The surface this nanobody covers is a mostly helical patch on a phosphopantetheine-binding protein from Roseobacter, where exposed hydrophobic side chains lie beside a histidine and several glutamates.

Target sequence: MNHAHPAERSSDHLVDTAVARVCASVGLAPVKSNDTSLADHGLPSLQMAHLVLTLEELIGAEFTEDELALAHWRSPARIKAMLAQRMPPAALSDPHEENDPKGF

Starting nanobody sequence: EVQLVESGGGLVQPGGSLRLSCTTSTSISNMKLMGWYRQAPGKQRELVASILRGGRKMYADSMKGRFTISRDNARNTVFLEMNNLTTEDTAVYYCNAALRKSPYGFNQYWGQGTQVTVSS

Predicted starting complex, target first:
């Protein structure tokens, strides 16, 4: 059976939230497409570190220096792809998972 | 109100090195990131390097390997070591800092800039 592309995960929603918050904080319109270059949208390198920090707070974990390479942060699609590599996909309706605080 | 003061810019020959400093007027304990940006004539301001709390570093691809960002929390200072400079590195270099303003945002603060000119 051909596995359909997972269109939405909990991590994808967190990326959208982070991008929306940073855009709103500087008066930019929301990003409408995952393939939008964030720089062309008006969120240039000035805001990339803020986007990183915002997403770290939402996911409860810090990115490694390899994950901070700017190529990962050029569009929502690239950020989502990077997160998919480090986070297990969330279940559709999540079963009970062990609770542990992130970052102690 | 945070004030940032850059120093260390100047004229240097191609292949040369400079060290920029950025000192804050207040404690940097609340700053989530500090960084260096540059703007050449006719170009947009662009990231050079950032340092996040915890010491993790973020570089523009073209700066990687030539520039090093570092931070001295006791002196409220961020440094940029620039090596193997070329004329394309000629720009005004700006220090930036971000503090948590609210659960949803950060305030950014900018210095006035320091000119770096790479010329024979």
């Amino acid at each position: 059976m051909n596995h359909a592309h997972p269109a939405e995960r909990s991590s994808d929603h967190l990326v959208d939230t982070a991008v929306a918050r940073v855009c709103a904080s500087v008066g930019l319109a929301p990003v409408k497409s995952n393939d939008t270059s964030l720089a062309d949208h008006g969120l240039p390198s000035l805001q990339m570190a803020h986007l990183v920090l915002t997403l770290e707070e939402l996911i409860g974990a810090e990115f490694t220096e390899d994950e901070l390479a700017l190529a990962h942060w050029r569009s929502p699609a690239r950020i989502k792809a990077m997160l998919a590599q480090r986070m297990p996909p969330a279940a559709l309706s999540d079963p009970h998972e062990e609770n542990d605080p992130k970052g102690f | 109100e945070v004030q940032l003061v850059e120093s260390g810019g100047g004229l240097v020959q191609p292949g040369g090195s400079l060290r920029l400093s950025c000192t804050t007027s207040t404690s940097i304990s609340n700053m989530k990131l500090m960084g260096w940006y540059r703007q050449a004539p006719g170009k947009q301001r662009e990231l050079v390097a950032s340092i996040l709390r915890g010491g993790r570093k973020m570089y523009a691809d073209s700066m990687k390997g030539r520039f090093t960002i570092s931070r001295d929390n006791a002196r409220n200072t961020v440094f940029l070591e620039m090596n193997n400079l070329t004329t394309e590195d000629t720009a005004v270099y700006y220090c930036n800092a971000a503090l948590r303003k609210s659960p949803y945002g950060f305030n950014q603060y900018w210095g006035q800039g320091t000119q770096v000119t790479v010329s024979s």

All structures here are computer models, and the binding effects are predicted from them rather than measured. Residues are numbered sequentially along each chain, not by an antibody scheme. Every edit is made in the binder, and each candidate is built on and compared with the incumbent, the best design so far.

## Candidate 1

What do R56Y, M58F, Y59R and R100L together do to the interaction? They are predicted to loosen it greatly.

In the incumbent's CDR2, R56 forms salt bridges with target E56 and E62, M58 rests on a hydrophobic patch, and Y59 grazes target L70. In CDR3, R100 pairs with target E57. The candidate cannot be placed reliably on the target. Lost charge pairing may contribute, but no single edit can be blamed, and the starting design stays.

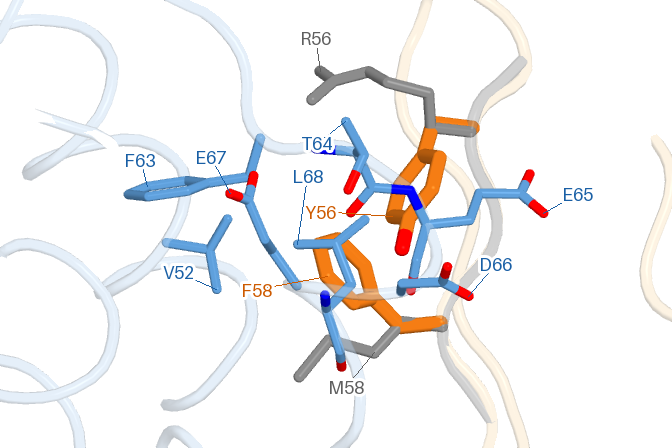
R56Y and M58F are overlaid on the incumbent's pose near target V52, F63, E65 and L68, with old side chains gray, new ones orange and target residues blue. Only one of the repeated predictions is pictured each time, with dashes for its possible hydrogen bonds; the text goes by what most predictions agree on, which may be fewer bonds.

## Candidate 2

Does K32R make the nanobody bind better? No, predicted binding stays about the same.

K32 in CDR1 lies against target L53. Arginine keeps that contact and adds salt bridges to target E56 and E57, while binder R53 gains one to target E62. The contacts do not explain the lack of improvement, though exposed charge pairs often barely repay the cost of shedding water. The edit is not kept.

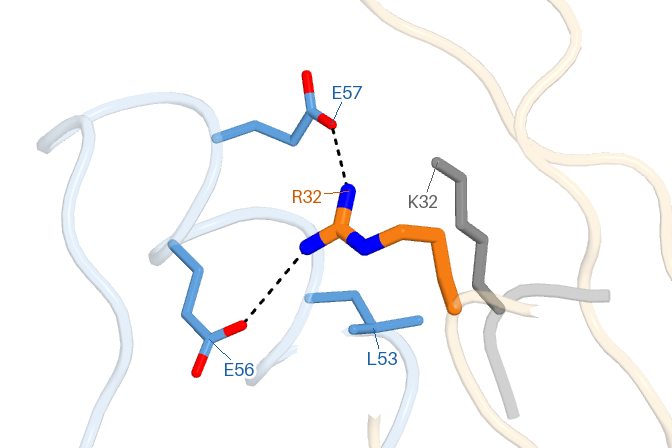
K32R is shown beside target L53, E56 and E57.

## Candidate 3

Does R56H help, hurt or make no difference? It hurts predicted binding badly.

Besides pairing with target E56 and E62, binder R56 hydrogen-bonds to the backbone of target F63. Histidine is shorter and usually neutral, so it plausibly suits this acidic edge less well. The model finds no dependable pose to confirm this, and the edit is dropped.

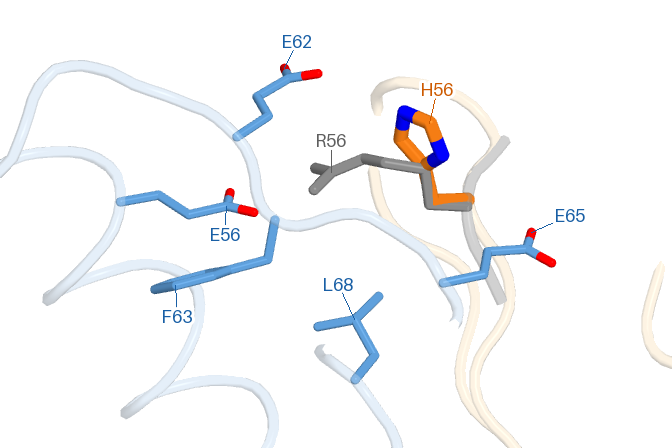
R56H is laid onto the incumbent's pose near target E56, E62 and F63.

## Candidate 4

Consider R56K with F106S: does the pair raise, lower or preserve binding? It lowers predicted binding sharply.

Lysine retains R56's charge but lacks arginine's broad hydrogen-bonding group. Serine removes the CDR3 ring that covers target H50 and L53. Either change could matter, and the candidate's placement is too uncertain to reveal new contacts. The incumbent stands.

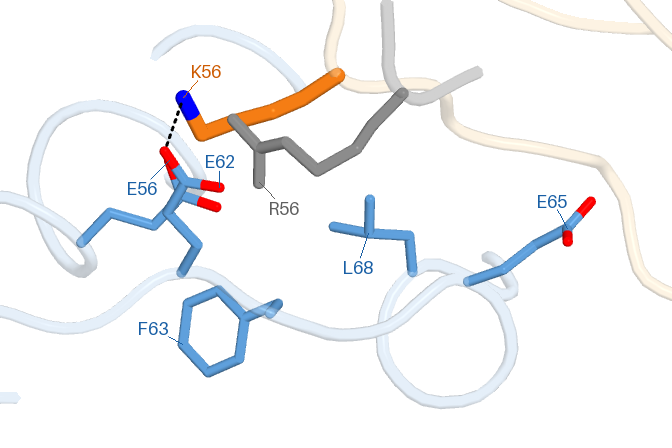
R56K appears with target E56, E62 and F63.

## Candidate 5

Do L52T, A98R, F106L and Q108I make a better or a worse binder? The prediction is a far worse one.

In the incumbent, L52 of CDR2 meets target L53, while A98, F106 and Q108 of CDR3 gather around target H50. Trimming hydrophobic side chains while inserting a long, charged one may spoil that fit. No trustworthy pose emerges, and none of the edits is retained.

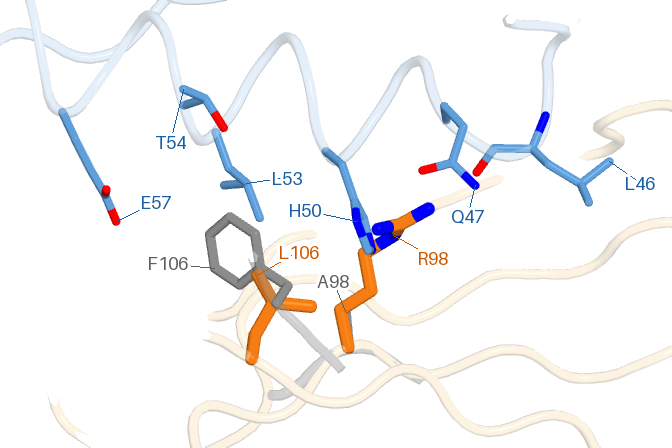
F106L and A98R are overlaid on the incumbent's pose near target L46, H50 and L53.

## Candidate 6

What do K57S and M58E do to the interaction? They loosen it severely in the model.

Binder K57 hydrogen-bonds to target E65 through its backbone, which serine could also do. M58 nestles among target M48, A49, V52, L68 and L70, where a charge would be costly to bury. Glutamate is therefore the likelier culprit, though the paired edits and an unresolved pose leave that unproven. Both are discarded.

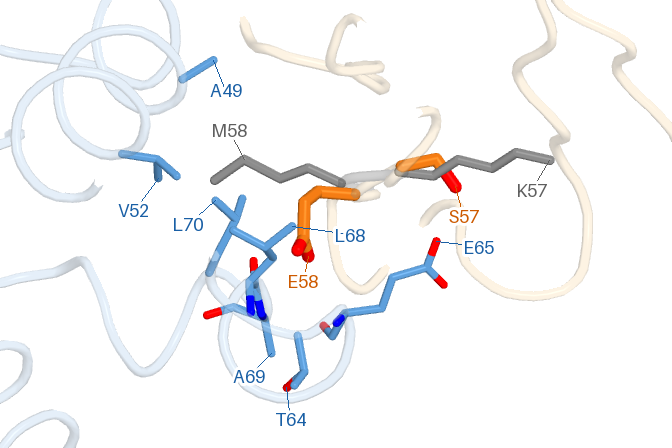
M58E and K57S are laid onto the incumbent's pose beside target V52, E65, L68 and L70.

## Candidate 7

Does M58W improve binding? No, the candidate is expected to bind far worse.

Tryptophan is hydrophobic, but its rigid double ring probably cannot follow the contours around target V52, L68 and L70 as flexible methionine does. The model settles on no convincing arrangement, and M58 stays.

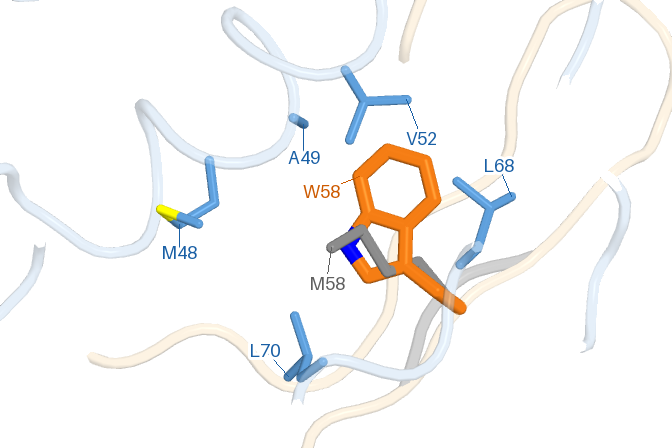
M58W is shown among target M48, A49, V52, L68 and L70.

## Candidate 8

Is L33M helpful, harmful or neutral? It is predicted to be neutral.

L33 in CDR1 touches target A49 and H50. Methionine keeps A49 and trades H50 for L53, while binder L52 picks up target L68. This looks like an even exchange of packing, and the incumbent is unchanged.

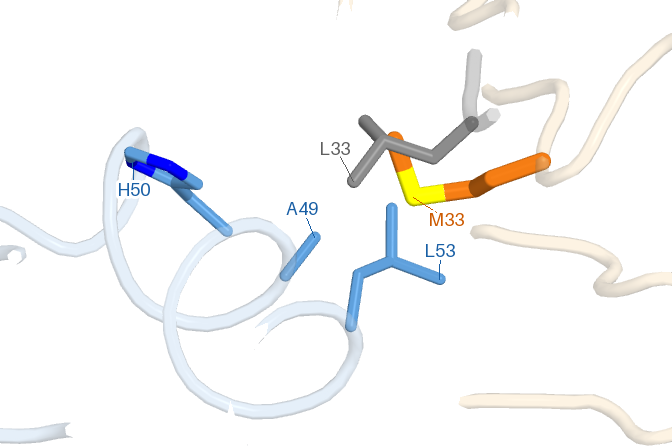
L33M appears beside target A49, H50 and L53.

## Candidate 9

Does M58F alone raise, lower or preserve binding? It lowers predicted binding.

Phenylalanine still reaches target A49, L68 and L70, but loses methionine's contacts with M48 and V52. A new salt bridge from binder K32 to target E57 does not compensate. As with tryptophan, a ring seems to fit this patch less well than a flexible chain, so the edit is dropped.

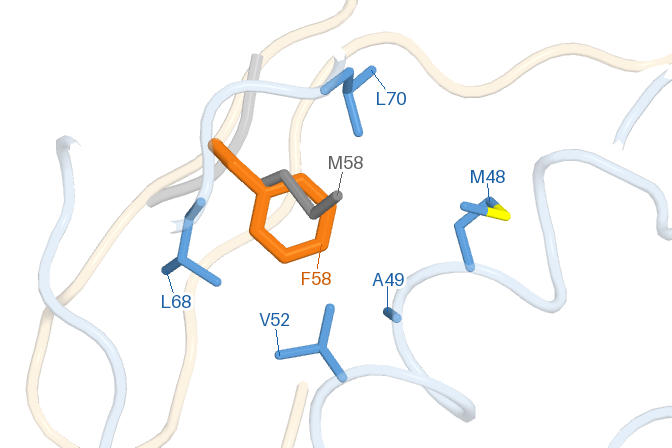
M58F is shown with target M48, A49, V52, L68 and L70.

## Candidate 10

Would you expect L33I to give a better or a worse binder? A better one, by prediction.

Isoleucine holds on to target A49 and H50 and also reaches L53, while binder L52 gains contact with target V52. Leucine and isoleucine are the same size, so the benefit probably comes from shape, with branching nearer the backbone suiting this helix face. This candidate becomes the incumbent.

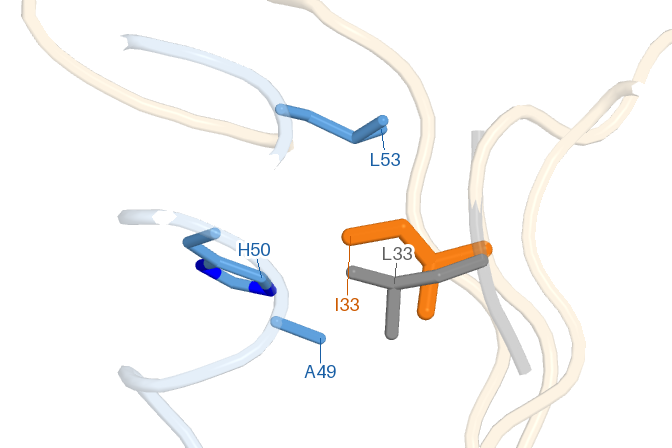
L33I is drawn against target A49, H50 and L53.

## Candidate 11

What does R56A do to the interaction? It greatly loosens the modelled interaction.

Alanine retains a contact with target E65 but gives up the salt bridges to E56 and E62 and the hydrogen bond to F63. Packing also disappears between binder I33, L47 and L52 and target H50, L70 and V52, respectively. In this incumbent, arginine appears to help seat the wider interface, and it stays.

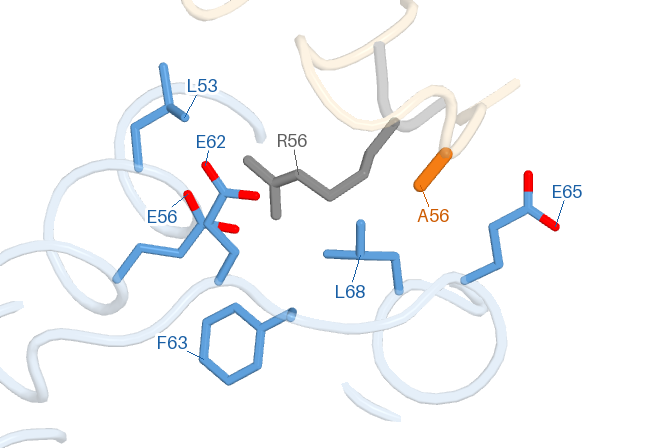
R56A appears near target E56, E62, F63 and E65.

## Candidate 12

Do R56H, Y59L, P103Y and F106L make the nanobody bind better? No, computed binding is far worse.

Binder Y59 and P103 only brush target L70 and R21, respectively, whereas R56 engages the acidic edge and F106 covers target H50 and L53. The candidate has no reliable pose and is set aside. R56H, already damaging alone, could account for the result without clearing the other edits.

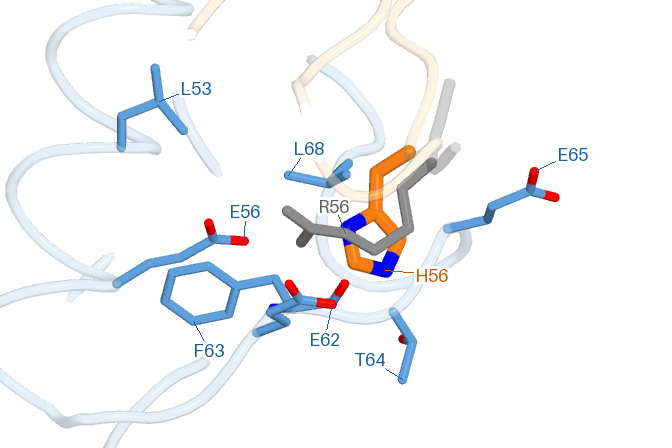
R56H is shown beside target E56, E62, F63 and E65.

## Candidate 13

Do S50T, L52T, P103K and G105E help, hurt or change little? They hurt predicted binding a great deal.

The pose shifts, and threonine loses L52's packing against target V52 and L53. Binder positions 50 and 105 lose faint contacts with target A49 and S25, while K103 merely skims target E57. Binder K32 gains a salt bridge to E57, but I33 leaves target H50 and M58 leaves target A49. Reduced hydrophobic packing is a plausible cause, though no edit is isolated. The incumbent remains.

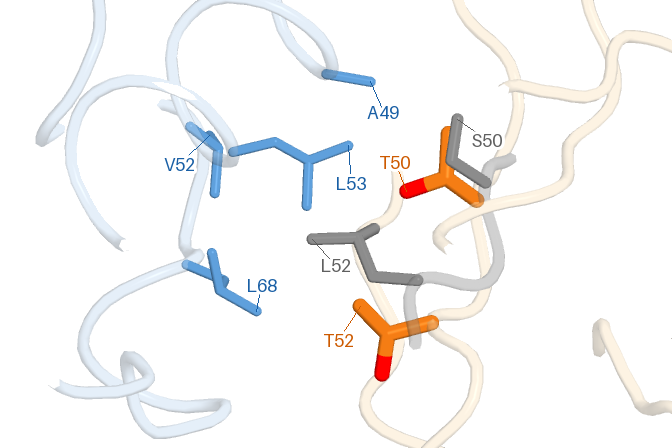
L52T and S50T are drawn near target A49, V52, L53 and L68.

## Candidate 14

Consider L52F: does it raise, lower or preserve binding? It raises predicted binding.

Phenylalanine keeps leucine's contacts with target V52 and L53 and extends to A49 and L68. Elsewhere, binder K32 regains target L53 and binder L47 loses target L70. Unlike position 58, this site seems to have room for a ring that covers more hydrophobic surface. L52F joins L33I in the incumbent.

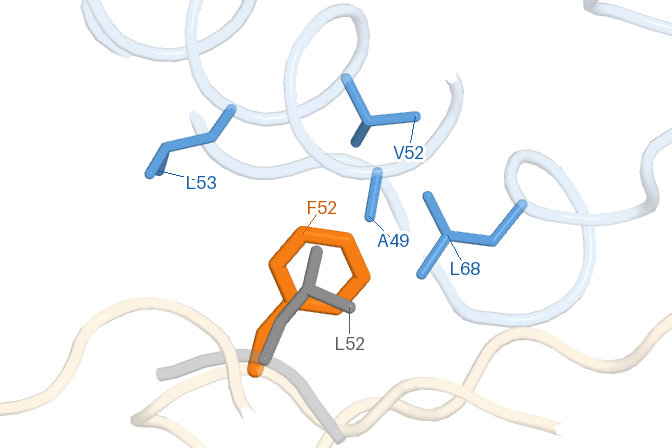
L52F appears among target A49, V52, L53 and L68.

## Candidate 15

Does A98I turn this into a better or a worse binder? A worse one, according to the model.

A98 now only grazes target H50, and isoleucine instead makes glancing contacts with A49 and L53. Binder I33, L47 and F52 lose packing against target H50, S45 and A49, respectively. With these neighbors, the added bulk apparently finds no snug seat, and the candidate is rejected.

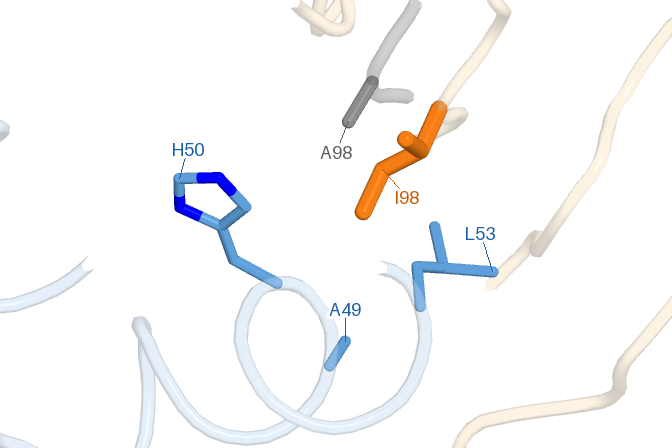
A98I is shown beside target A49, H50 and L53.

## Candidate 16

What do S50N and Q108D do to the interaction? They are predicted to tighten it.

Binder position 50 stays in marginal contact with target A49. In CDR3, Q108 leans on target H50, whereas aspartate hydrogen-bonds to that histidine and rests against target L46. This suggests a source of the gain, although the edits are not separated. The packing lost in candidate 15 is lost here too, so those losses alone cannot explain that setback. Both edits are carried forward.

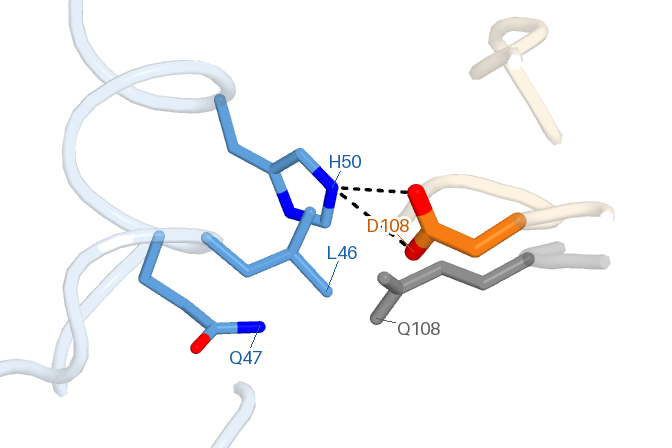
Q108D is drawn with target L46, Q47 and H50.

## Candidate 17

Do I33M and R56S improve binding? No, predicted binding stays comparable.

Methionine touches target A49 and L53, just as isoleucine does. Serine loses the salt bridges to target E56 and E62 but keeps the hydrogen bond to the F63 backbone. Binder M58 gains target A49 and F106 gains T54 and E57, while binder R100 loses its hydrogen bond to T54.

The contrast with alanine suggests that reaching F63 may matter more than charge, although the surrounding design also differs. Neither edit is adopted.

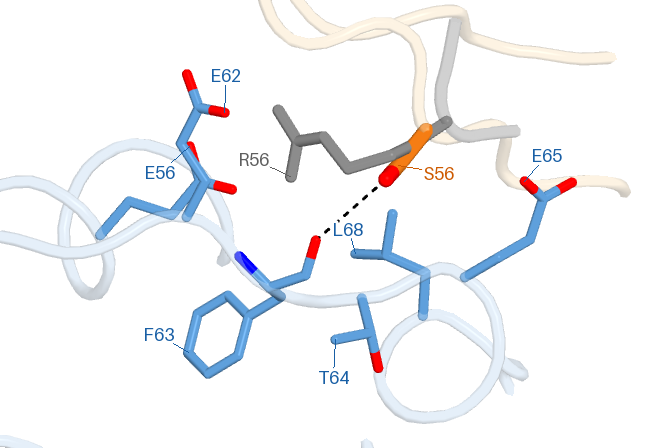
R56S appears near target E56, E62 and F63.

## Candidate 18

How would you rate R100Y: helpful, harmful or neutral? The prediction is neutral.

Binder R100 hydrogen-bonds to target T54 and forms a salt bridge with E57. Tyrosine only brushes target L53 and E57, while binder M58 gains contact with A49. The arginine's polar contacts thus seem to add little net benefit. The incumbent holds.

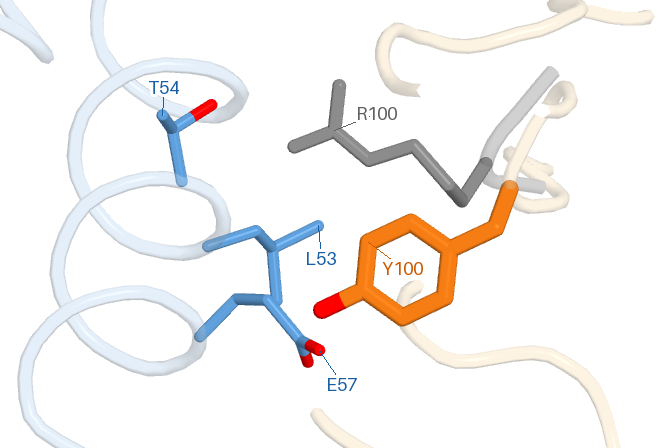
R100Y is shown beside target L53, T54 and E57.

## Candidate 19

Do K57R, A98I, R100S and Y104L raise, lower or preserve binding? Together they raise predicted binding.

Where K57 simply lies against target E65, arginine forms a salt bridge and a backbone hydrogen bond with it. I98 packs against target L46 and H50, replacing alanine's light touch on H50. S100 and L104 make no lasting contact, giving up R100's bonds to target T54 and E57 and Y104's packing against target R21.

A98I is unfavorable alone in candidate 15, so its different fit here may depend on new neighbors such as D108 or S100. Credit belongs to the set, and all its edits are kept.

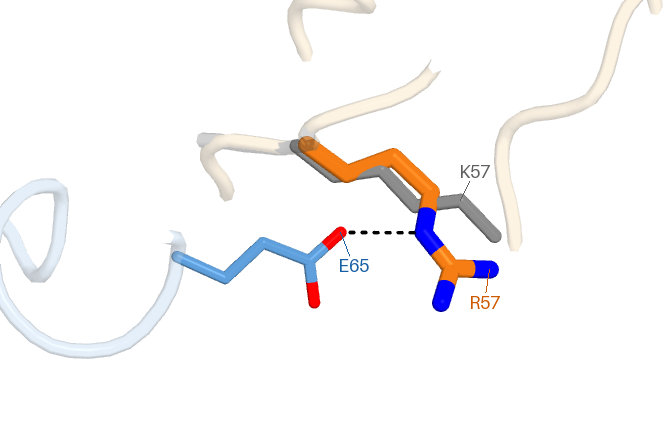
K57R is drawn beside target E65.

## The resulting design

Candidate 19 is the best design overall, with a confidently modelled interface and far better predicted binding than the start. It carries L33I, S50N, L52F, K57R, A98I, R100S, Y104L and Q108D.

Final sequence: EVQLVESGGGLVQPGGSLRLSCTTSTSISNMKIMGWYRQAPGKQRELVANIFRGGRRMYADSMKGRFTISRDNARNTVFLEMNNLTTEDTAVYYCNAILSKSPLGFNDYWGQGTQVTVSS

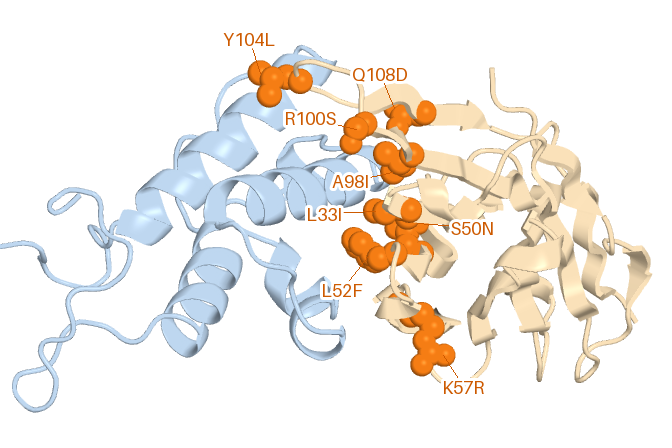
The whole final complex shows the target in pale blue and the binder in pale orange, with side chains that differ from the start as orange spheres.

## What this target wants

The predictions favor closely fitted hydrophobic side chains over target V52, L53, L68 and L70: isoleucine at binder position 33, phenylalanine at 52 and flexible methionine at 58. Around target L46 and H50, they favor a combination of binder I98, F106 and hydrogen-bonding D108, though none is shown to help alone. Framework Y37 and W110 also cover target L46, while binder L47 bonds to target S45 and D61 pairs with target R74.

At the acidic edge, the favored design has arginine at 56, reaching target E56, E62 and the F63 backbone, and at 57, facing E65. Serine at 56 is tolerated in one combination that preserves the F63 bond.

The predictions argue against rings at 58 and alanine or histidine at 56. Less directly, they disfavor a charge at 58 and smaller side chains at 52 or 106. Salt bridges from positions 32 and 100 bring little predicted reward, so an added charge pair is no guarantee of improvement.